User: The target is the medium/long-chain acyl-CoA thioesterase YigI from Pseudomonadota.

Target sequence: MVRASFAKQGMLQAIGARLVSIEPGQCRIDLPYSDAVSQQQGFFHGGAIGAIGDVAAGYAAYSLMPQGSEVLTVEYKINLVKAARPPLLLAEAQVLRAGRTLTVCRSEVFRVEGSDRELCAVLQATMMRVEPAVR

Starting nanobody binder, numbered sequentially along its chain: EVQLVESGGGLVQPGGSLRLSCAASGSISDFIYTAWYRQAPGKGRELVAGIVNQDITKYADSVKGRFTISRDNAKNTLYLQMNSLRPEDTAVYYCAFHRGWSEEVGAFDYWGQGTLVTVSS

Computed backbone of the complex, before any changes:
């Protein structure tokens, strides 16, 4: 189950990331600002932005895979297109193409305050299905 | 090729429950996205609920908490449990299957003929 799997993501738990939603081929993860994710100018660290974008893409891809599959990230490219300011980031990932072995996803990471949101990063990620471990 | 047959529709009072079934003539394990749509008189088809592999679901806002989609690959059947029915749920309900993941109506290759649900008060 995606929510149980997310709870075992030690890094995401440590930085306070939260699973907002999971839908067929889509996943949303948000990240409140804290000292754990800061960089020296008080913005979100680029590594934290990459982490939520990558994990959201992984779960978006996972949602479409056969039962028992696991997902590994093969690669992603990230463009950090705007400084990611407090208070909150939202990663929205969606599947672009689901193949038998490889799934291509896009994640967009937004800075969110109230009803306003600003695009801060765009990722294209390639996810690989690992064969079922049981049965 | 697969044929889909819906059943379980009927007349029910507000607050009542119905369980819709969509029986497939063959294996449904290769279909990634299986869904229920509905069409009220004078309106287009709208997504009610969808389910993909890993049992990840999506519901229309109007039915969240009241309807539950499930599928049983061993029985080649898709279900919709409808609780707390309201007059606005009155529609013809269709099951739809496709091997991709898009929820757009045009992406679905296979449709049932529909089953009428009437919620009258």
């Amino acid at each position: 189950m995606v929510r149980a799997s997310f709870a075992k993501q030690g890094m995401l738990q440590a930085i306070g990331a939260r699973l907002v939603s999971i839908e067929p081929g889509q996943c949303r993860i948000d990240l409140p600002y804290s000292d754990a994710v800061s960089q020296q100018q008080g913005f979100f660290h680029g590594g934290a932005i990459g982490a939520i974008g990558d994990v959201a893409a992984g779960y978006a891809a996972y949602s479409l895979m056969p039962q028992g599959s696991e997902v590994l990230t093969v690669e992603y490219k990230i463009n950090l297109v705007k400084a990611a300011r407090p208070p909150l980031l939202l990663a929205e990932a969606q599947v672009l193409r689901a193949g038998r072995t490889l799934t291509v996803c896009r994640s967009e990471v937004f800075r969110v305050e109230g009803s306003d949101r600003e695009l801060c990063a765009v990722l294209q990620a390639t996810m690989m299905r690992v064969e079922p471990a049981v049965r | 090729e697969v044929q889909l047959v819906e059943s379980g529709g009927g007349l029910v009072q507000p607050g009542g429950s119905l369980r819709l079934s969509c029986a497939a003539s063959g294996s449904i394990s290769d279909f990634i996205y299986t869904a229920w749509y509905r069409q009220a008189p004078g309106k287009g088809r709208e997504l009610v609920a969808g389910i993909v592999n890993q049992d990840i679901t999506k519901y229309a806002d109007s039915v969240k908490g009241r309807f539950t989609i499930s599928r049983d690959n061993a029985k080649n059947t898709l279900y919709l449990q409808m609780n707390s029915l309201r007059p606005e749920d009155t529609a013809v309900y269709y099951c739809a299957f496709h091997r991709g993941w898009s929820e757009e109506v045009g992406a679905f290759d296979y449709w049932g003929q529909g089953t009428l649900v009437t919620v009258s008060s």

Model: All structures and binding outcomes here are predictions from modelled interfaces, not measurements.

User: The first trial is N53R+D55L, in CDR2. The starting binder has no reliable pose, so neither old residue has known contacts. Does this pair impair binding?

Model: No, it greatly improves predicted binding and becomes the working design. Arg53 hydrogen-bonds to the backbone of the target's Leu64, lies against Met65 and Pro66, and uses its own backbone to bond with Gln67. Leu55 only grazes the target's Gln67. Arginine's reach probably suits this helix end and loop, though the substitutions' effects cannot be separated.

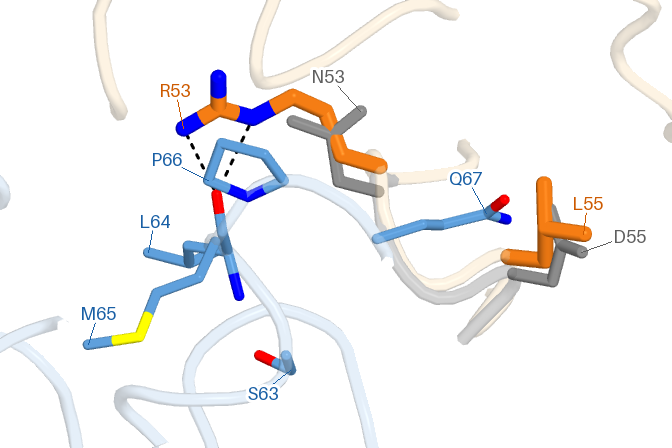
N53R+D55L beside target Ser63 to Gln67, with old side chains gray, new ones orange and target residues blue. The close-ups each come from a single predicted structure, whose polar contacts are dashed; the text goes by what most predictions agree on, which may be fewer bonds.

User: The binder's Arg53 holds that loop, while its Ile56 rests on target Ile22, Glu23, Pro24 and Ser63. How would R53K+I56M change the interaction?

Model: It would weaken it sharply in the prediction, leaving no dependable pose. Lysine keeps the charge but lacks arginine's flat, hydrogen-bonding guanidinium group, and methionine is floppier than isoleucine. Either could be responsible.

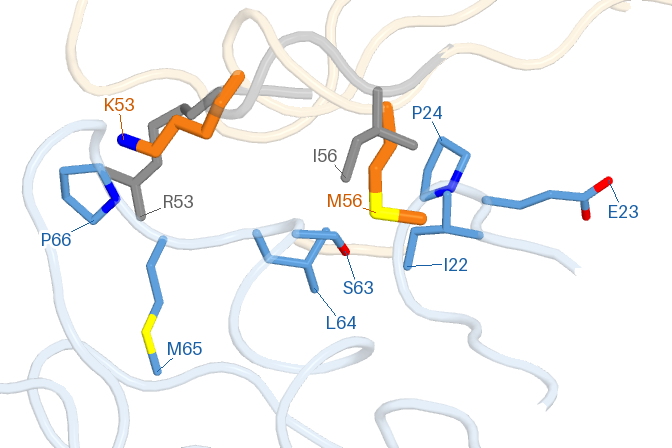
R53K+I56M overlaid on the earlier pose, near target Ile22 to Pro24 and Ser63 to Pro66.

User: Glu103, in the binder's CDR3, makes no lasting contact. Is the interaction likely to be reinforced by E103K?

Model: No, it is predicted to be badly undermined, and the binder no longer settles in one place. The contacts don't explain why this charge reversal costs so much.

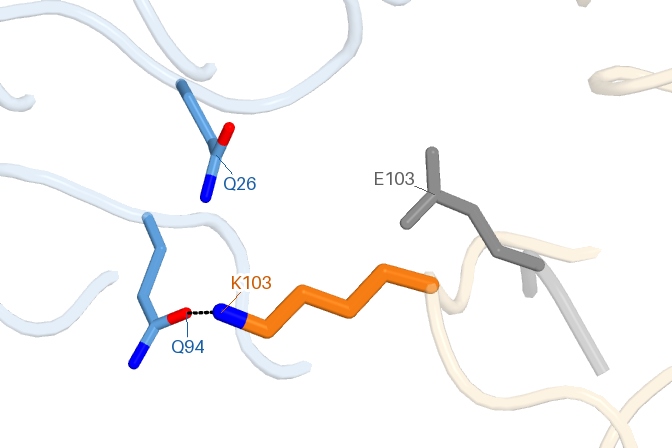
E103K with target Gln26 and Gln94.

User: The binder's Ser102 and Val105 also lack steady contacts. Comment on whether S102E+E103K+V105L favours or disfavours binding.

Model: It strongly disfavours modelled binding, and no trustworthy pose emerges. Adding the other substitutions fails to rescue E103K. A change in CDR3's shape is possible, but the contacts offer no evidence.

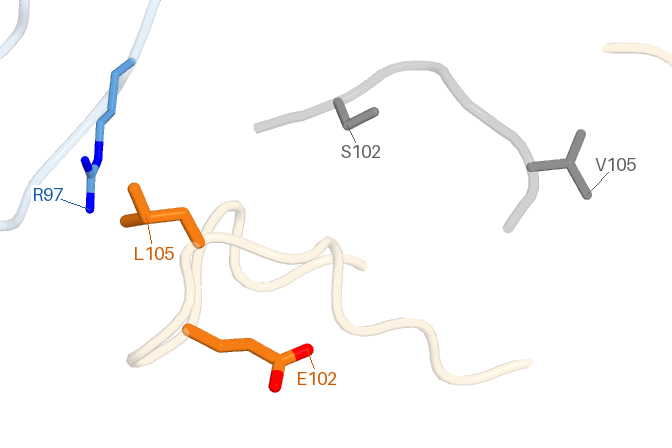
S102E and V105L overlaid on the earlier pose, near target Arg97.

User: The binder's Gln54 hydrogen-bonds to target Tyr62 and the backbone of Met65 and Pro66, and touches Ser63 and Gln67. Its Lys58 leans on target Pro24. State how Q54W+K58I alters the interaction.

Model: The predicted interaction is greatly diminished, with no clear pose. Bulky tryptophan probably cannot reproduce the hydrogen bonds of glutamine's amide, although losing Lys58 may also contribute.

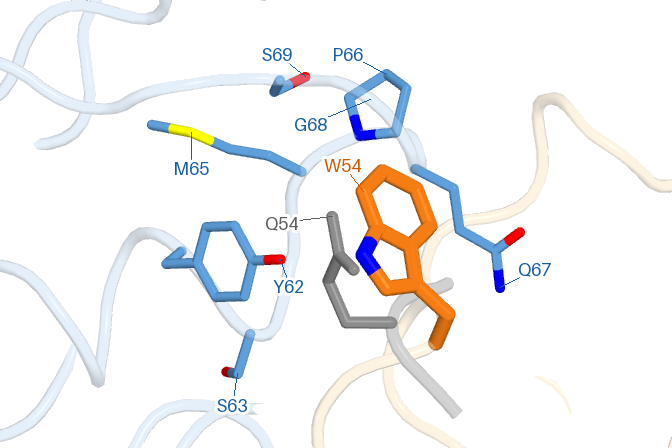
Q54W overlaid on the earlier pose, near target Tyr62, Ser63 and Met65 to Ser69.

User: The binder's Val52 sits against target Pro24, Ser63 and Leu64, next to where Arg53 grips the loop. Does V52I+R53D impair binding?

Model: Yes, predicted binding is severely impaired and the pose becomes uncertain. Aspartate is short and normally cannot donate a hydrogen bond to a backbone carbonyl, as arginine can. Isoleucine might also crowd its site, but it is not tested separately.

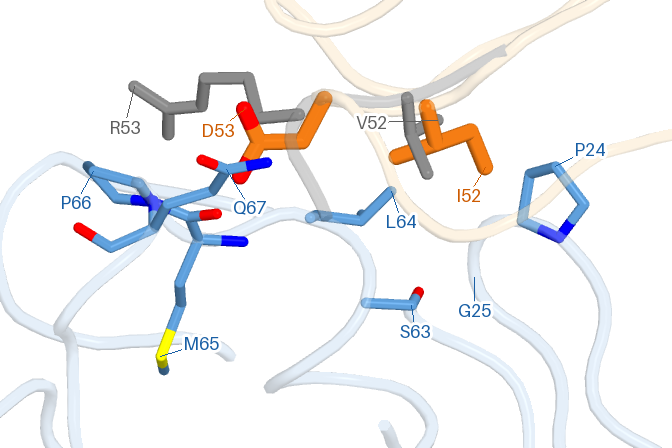
V52I+R53D overlaid on the earlier pose, near target Pro24, Gly25 and Ser63 to Gln67.

User: How would S102E alone change the interaction, given that the binder's Ser102 has no stable partner?

Model: It would weaken it greatly, according to the model, which finds no convincing pose. The contacts give no reason for this. Evidently a position can matter without steadily touching the target.

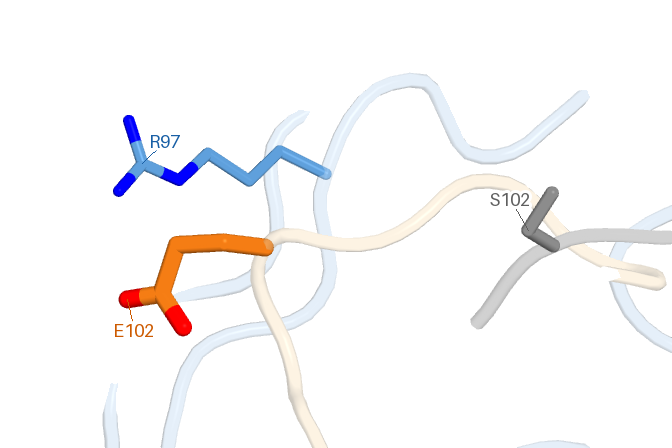
S102E overlaid on the earlier pose, near target Arg97.

User: Ile32, in the binder's CDR1, touches target Leu64. Is the interaction likely to be reinforced by I32V?

Model: No, it is predicted to stay about as it is, so the working design keeps isoleucine. Valine still reaches the target's Leu64, suggesting that a slightly smaller hydrophobic side chain is enough here.

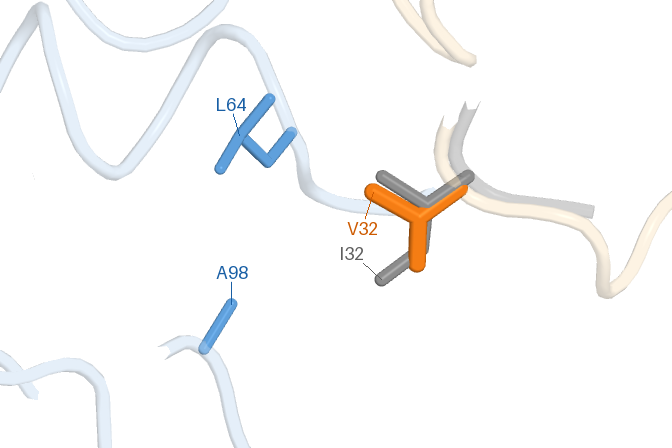
I32V with target Leu64 and Ala98.

User: The binder's Arg53 still bonds to the backbone of target Leu64 and covers Met65 and Pro66. Comment on whether R53V favours or disfavours binding.

Model: It heavily disfavours predicted binding, and no reliable pose survives. This time the loss belongs to position 53 alone. Valine presumably fails because it has neither the length nor a side-chain hydrogen-bond donor.

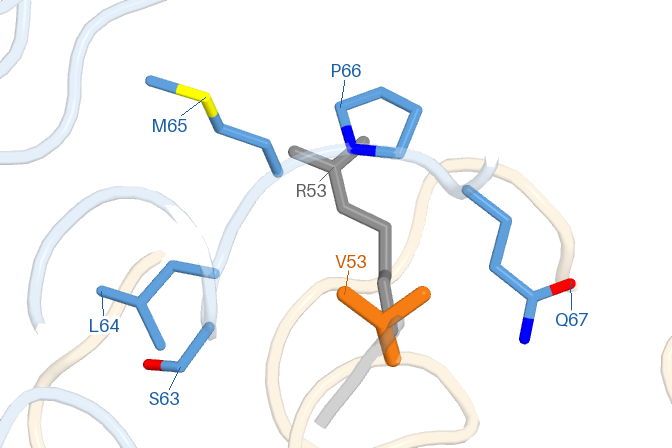
R53V overlaid on the earlier pose, near target Ser63 to Gln67.

User: The binder's Leu55 brushes target Gln67, and its Trp101 contacts target Pro24, Gly25, Leu64 and Val95. State how L55S+W101F alters the interaction.

Model: The modelled interaction is much diminished, although a pose remains. Ser55 has no steady contact, and Phe101 keeps target Pro24 and Leu64 but misses Gly25 and Val95. Elsewhere, the binder's Ile32 leaves Leu64 and its Gln54 stops packing against Tyr62 and Ser63, while its Lys58 gains Glu23. The smaller ring may span this patch poorly, but serine could share the blame.

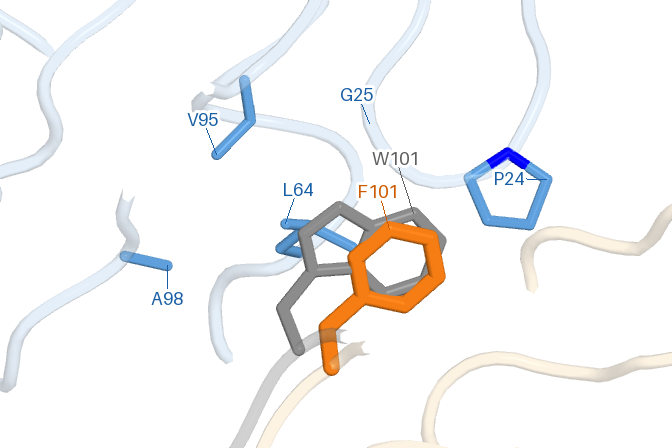
W101F with target Pro24, Gly25, Leu64, Val95 and Ala98.

User: The binder's Ile32 meets target Leu64, its Thr57 skims Glu23 and Pro24, and its Trp101 covers the patch around Val95. Does I32T+T57I+W101R impair binding?

Model: Yes, it is expected to impair binding severely, with no settled pose. Putting polar and charged groups where hydrophobic ones meet the target's Leu64 is a plausible cause, though no single substitution can be blamed.

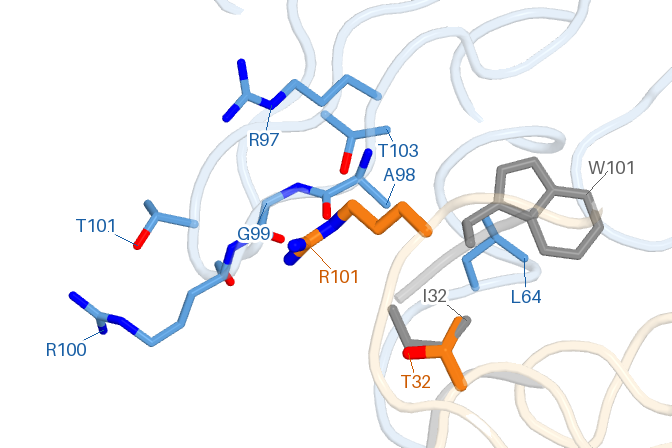
I32T and W101R overlaid on the earlier pose, near target Leu64, Arg97 to Thr101 and Thr103.

User: The binder's Ile56 nestles against target Ile22, Glu23, Pro24 and Ser63. How would I56T change the interaction?

Model: It would weaken it drastically in the model, and the pose is no longer credible. Threonine keeps the branching but is smaller and polar, so this site probably needs isoleucine's hydrophobic bulk and shape.

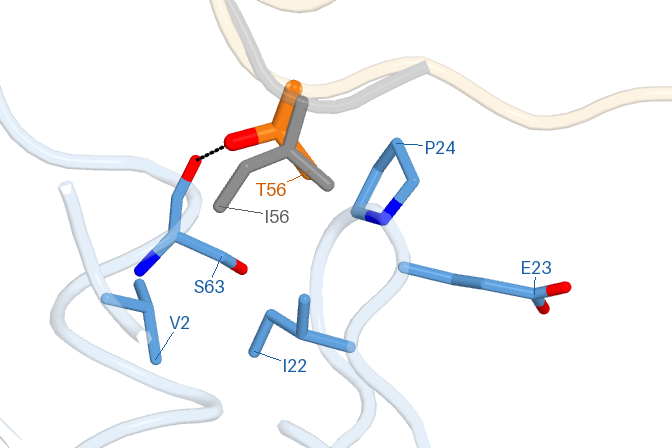
I56T with target Val2, Ile22 to Pro24 and Ser63.

User: The binder's Val52 contacts target Pro24, Ser63 and Leu64, while its Ser102 and Glu103 have no regular partners. Is the interaction likely to be reinforced by V52T+S102E+E103K?

Model: Yes, it is predicted to be reinforced, and this becomes the working design. Thr52 keeps valine's contacts and adds a hydrogen bond to the backbone of target Ser63. Glu102 just reaches target Arg97, to which the backbone of Lys103 hydrogen-bonds. The binder's Gln54 gains a bond to Tyr62's backbone, its Lys58 meets Glu23, and its Trp101 trades Pro24, Gly25 and Leu64 for Gly99.

S102E and E103K each do badly alone, so context matters. Threonine, shaped like valine but carrying a hydroxyl, may steady a pose that accommodates them, though V52T is not isolated.

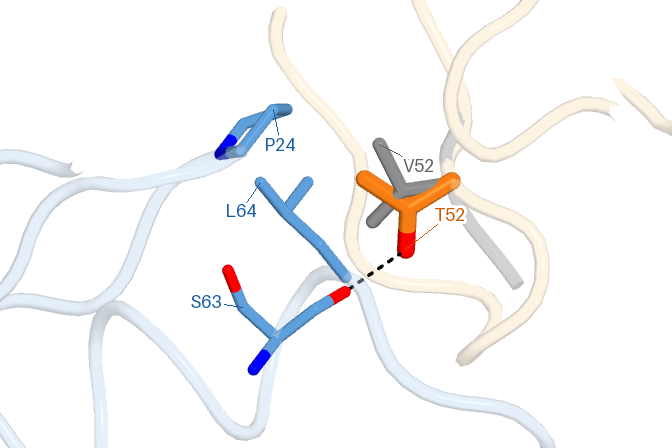
V52T with target Pro24, Ser63 and Leu64.

User: Gly106, in the binder's CDR3, has no persistent contact. Comment on whether G106N favours or disfavours binding.

Model: It favours predicted binding and joins the working design. Asn106 makes no steady contact either, but the binder's Trp101 leaves target Gly99 and returns to Pro24, Gly25 and Leu64. The binder's Thr52 stops packing against Ser63, and its Val105 loses Leu64. The gain seems indirect, perhaps because replacing flexible glycine changes how CDR3 presents the tryptophan.

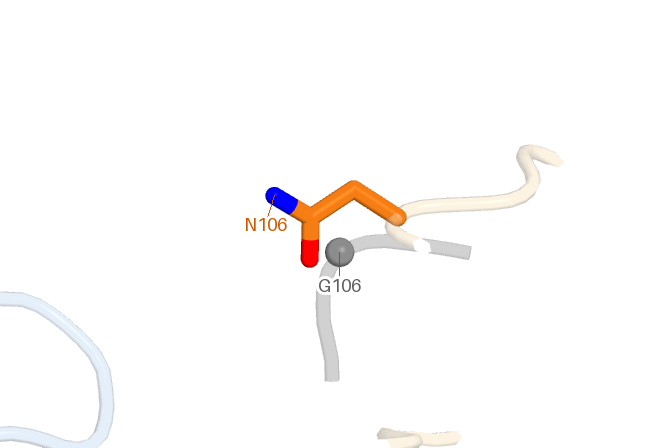
G106N, with no target residue close enough to be drawn.

User: The binder's Arg53 retains its bond to target Leu64's backbone and its contact with Met65 and Pro66. State how R53M alters the interaction.

Model: The predicted interaction is sharply diminished. Met53 still lies against target Met65 and Pro66, and the binder's Thr52 packs against Ser63 again, but the hydrogen bond to Leu64 is gone. Length and packing are apparently insufficient without arginine's polar, charged tip.

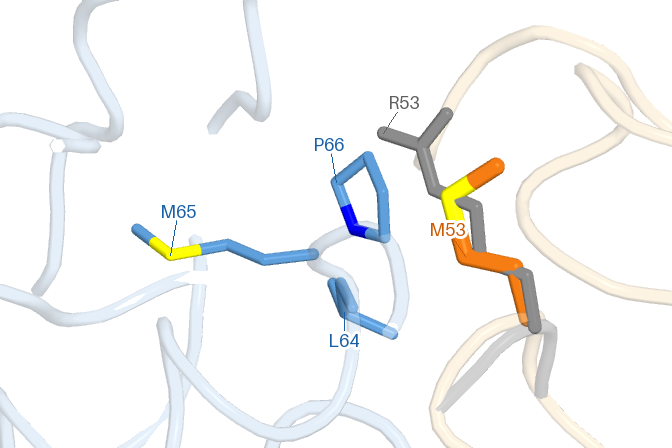
R53M with target Leu64, Met65 and Pro66.

User: Which design is best overall?

Model: The one carrying V52T+N53R+D55L+S102E+E103K+G106N. It has a confident modelled interface and is predicted to bind far better than the start.

Final sequence: EVQLVESGGGLVQPGGSLRLSCAASGSISDFIYTAWYRQAPGKGRELVAGITRQLITKYADSVKGRFTISRDNAKNTLYLQMNSLRPEDTAVYYCAFHRGWEKEVNAFDYWGQGTLVTVSS

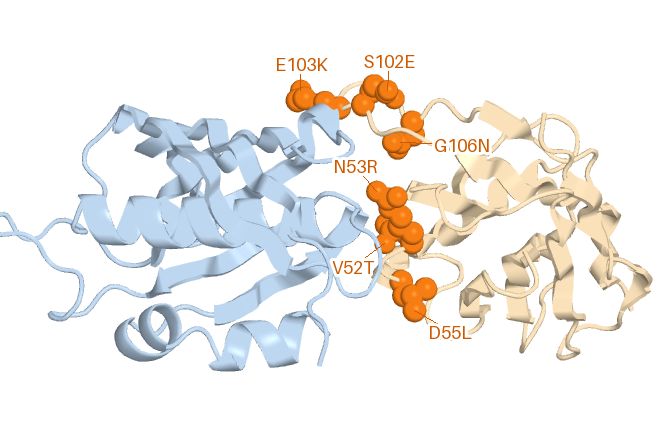
The whole final complex, with the target pale blue, the binder pale orange and side chains that differ from the start as orange spheres.

User: What does this target want from a binder?

Model: The predictions favour a CDR2 that hydrogen-bonds to the exposed backbone from target Tyr62 to Pro66, using Thr52, Gln54 and especially Arg53. Around target Pro24 and Leu64 they favour hydrophobic cover: isoleucine at binder position 56, isoleucine or valine at 32, Tyr33, and a broad Trp101 that also bonds to the backbone of target Val95.

Charge pairs complete the modelled interface, binder Lys58 with target Glu23 and binder Glu102 with target Arg97. The binder's Lys103 rests on target Leu96, although it lies near the like-charged Arg106. Asparagine is preferred to glycine at binder position 106, despite making no steady contact.

The predictions argue against replacing the binder's Arg53, making its position 56 smaller and polar, or introducing S102E or E103K without their accompanying substitutions. Replacing its Gln54 or Trp101 also looks risky, though that evidence comes only from combined substitutions.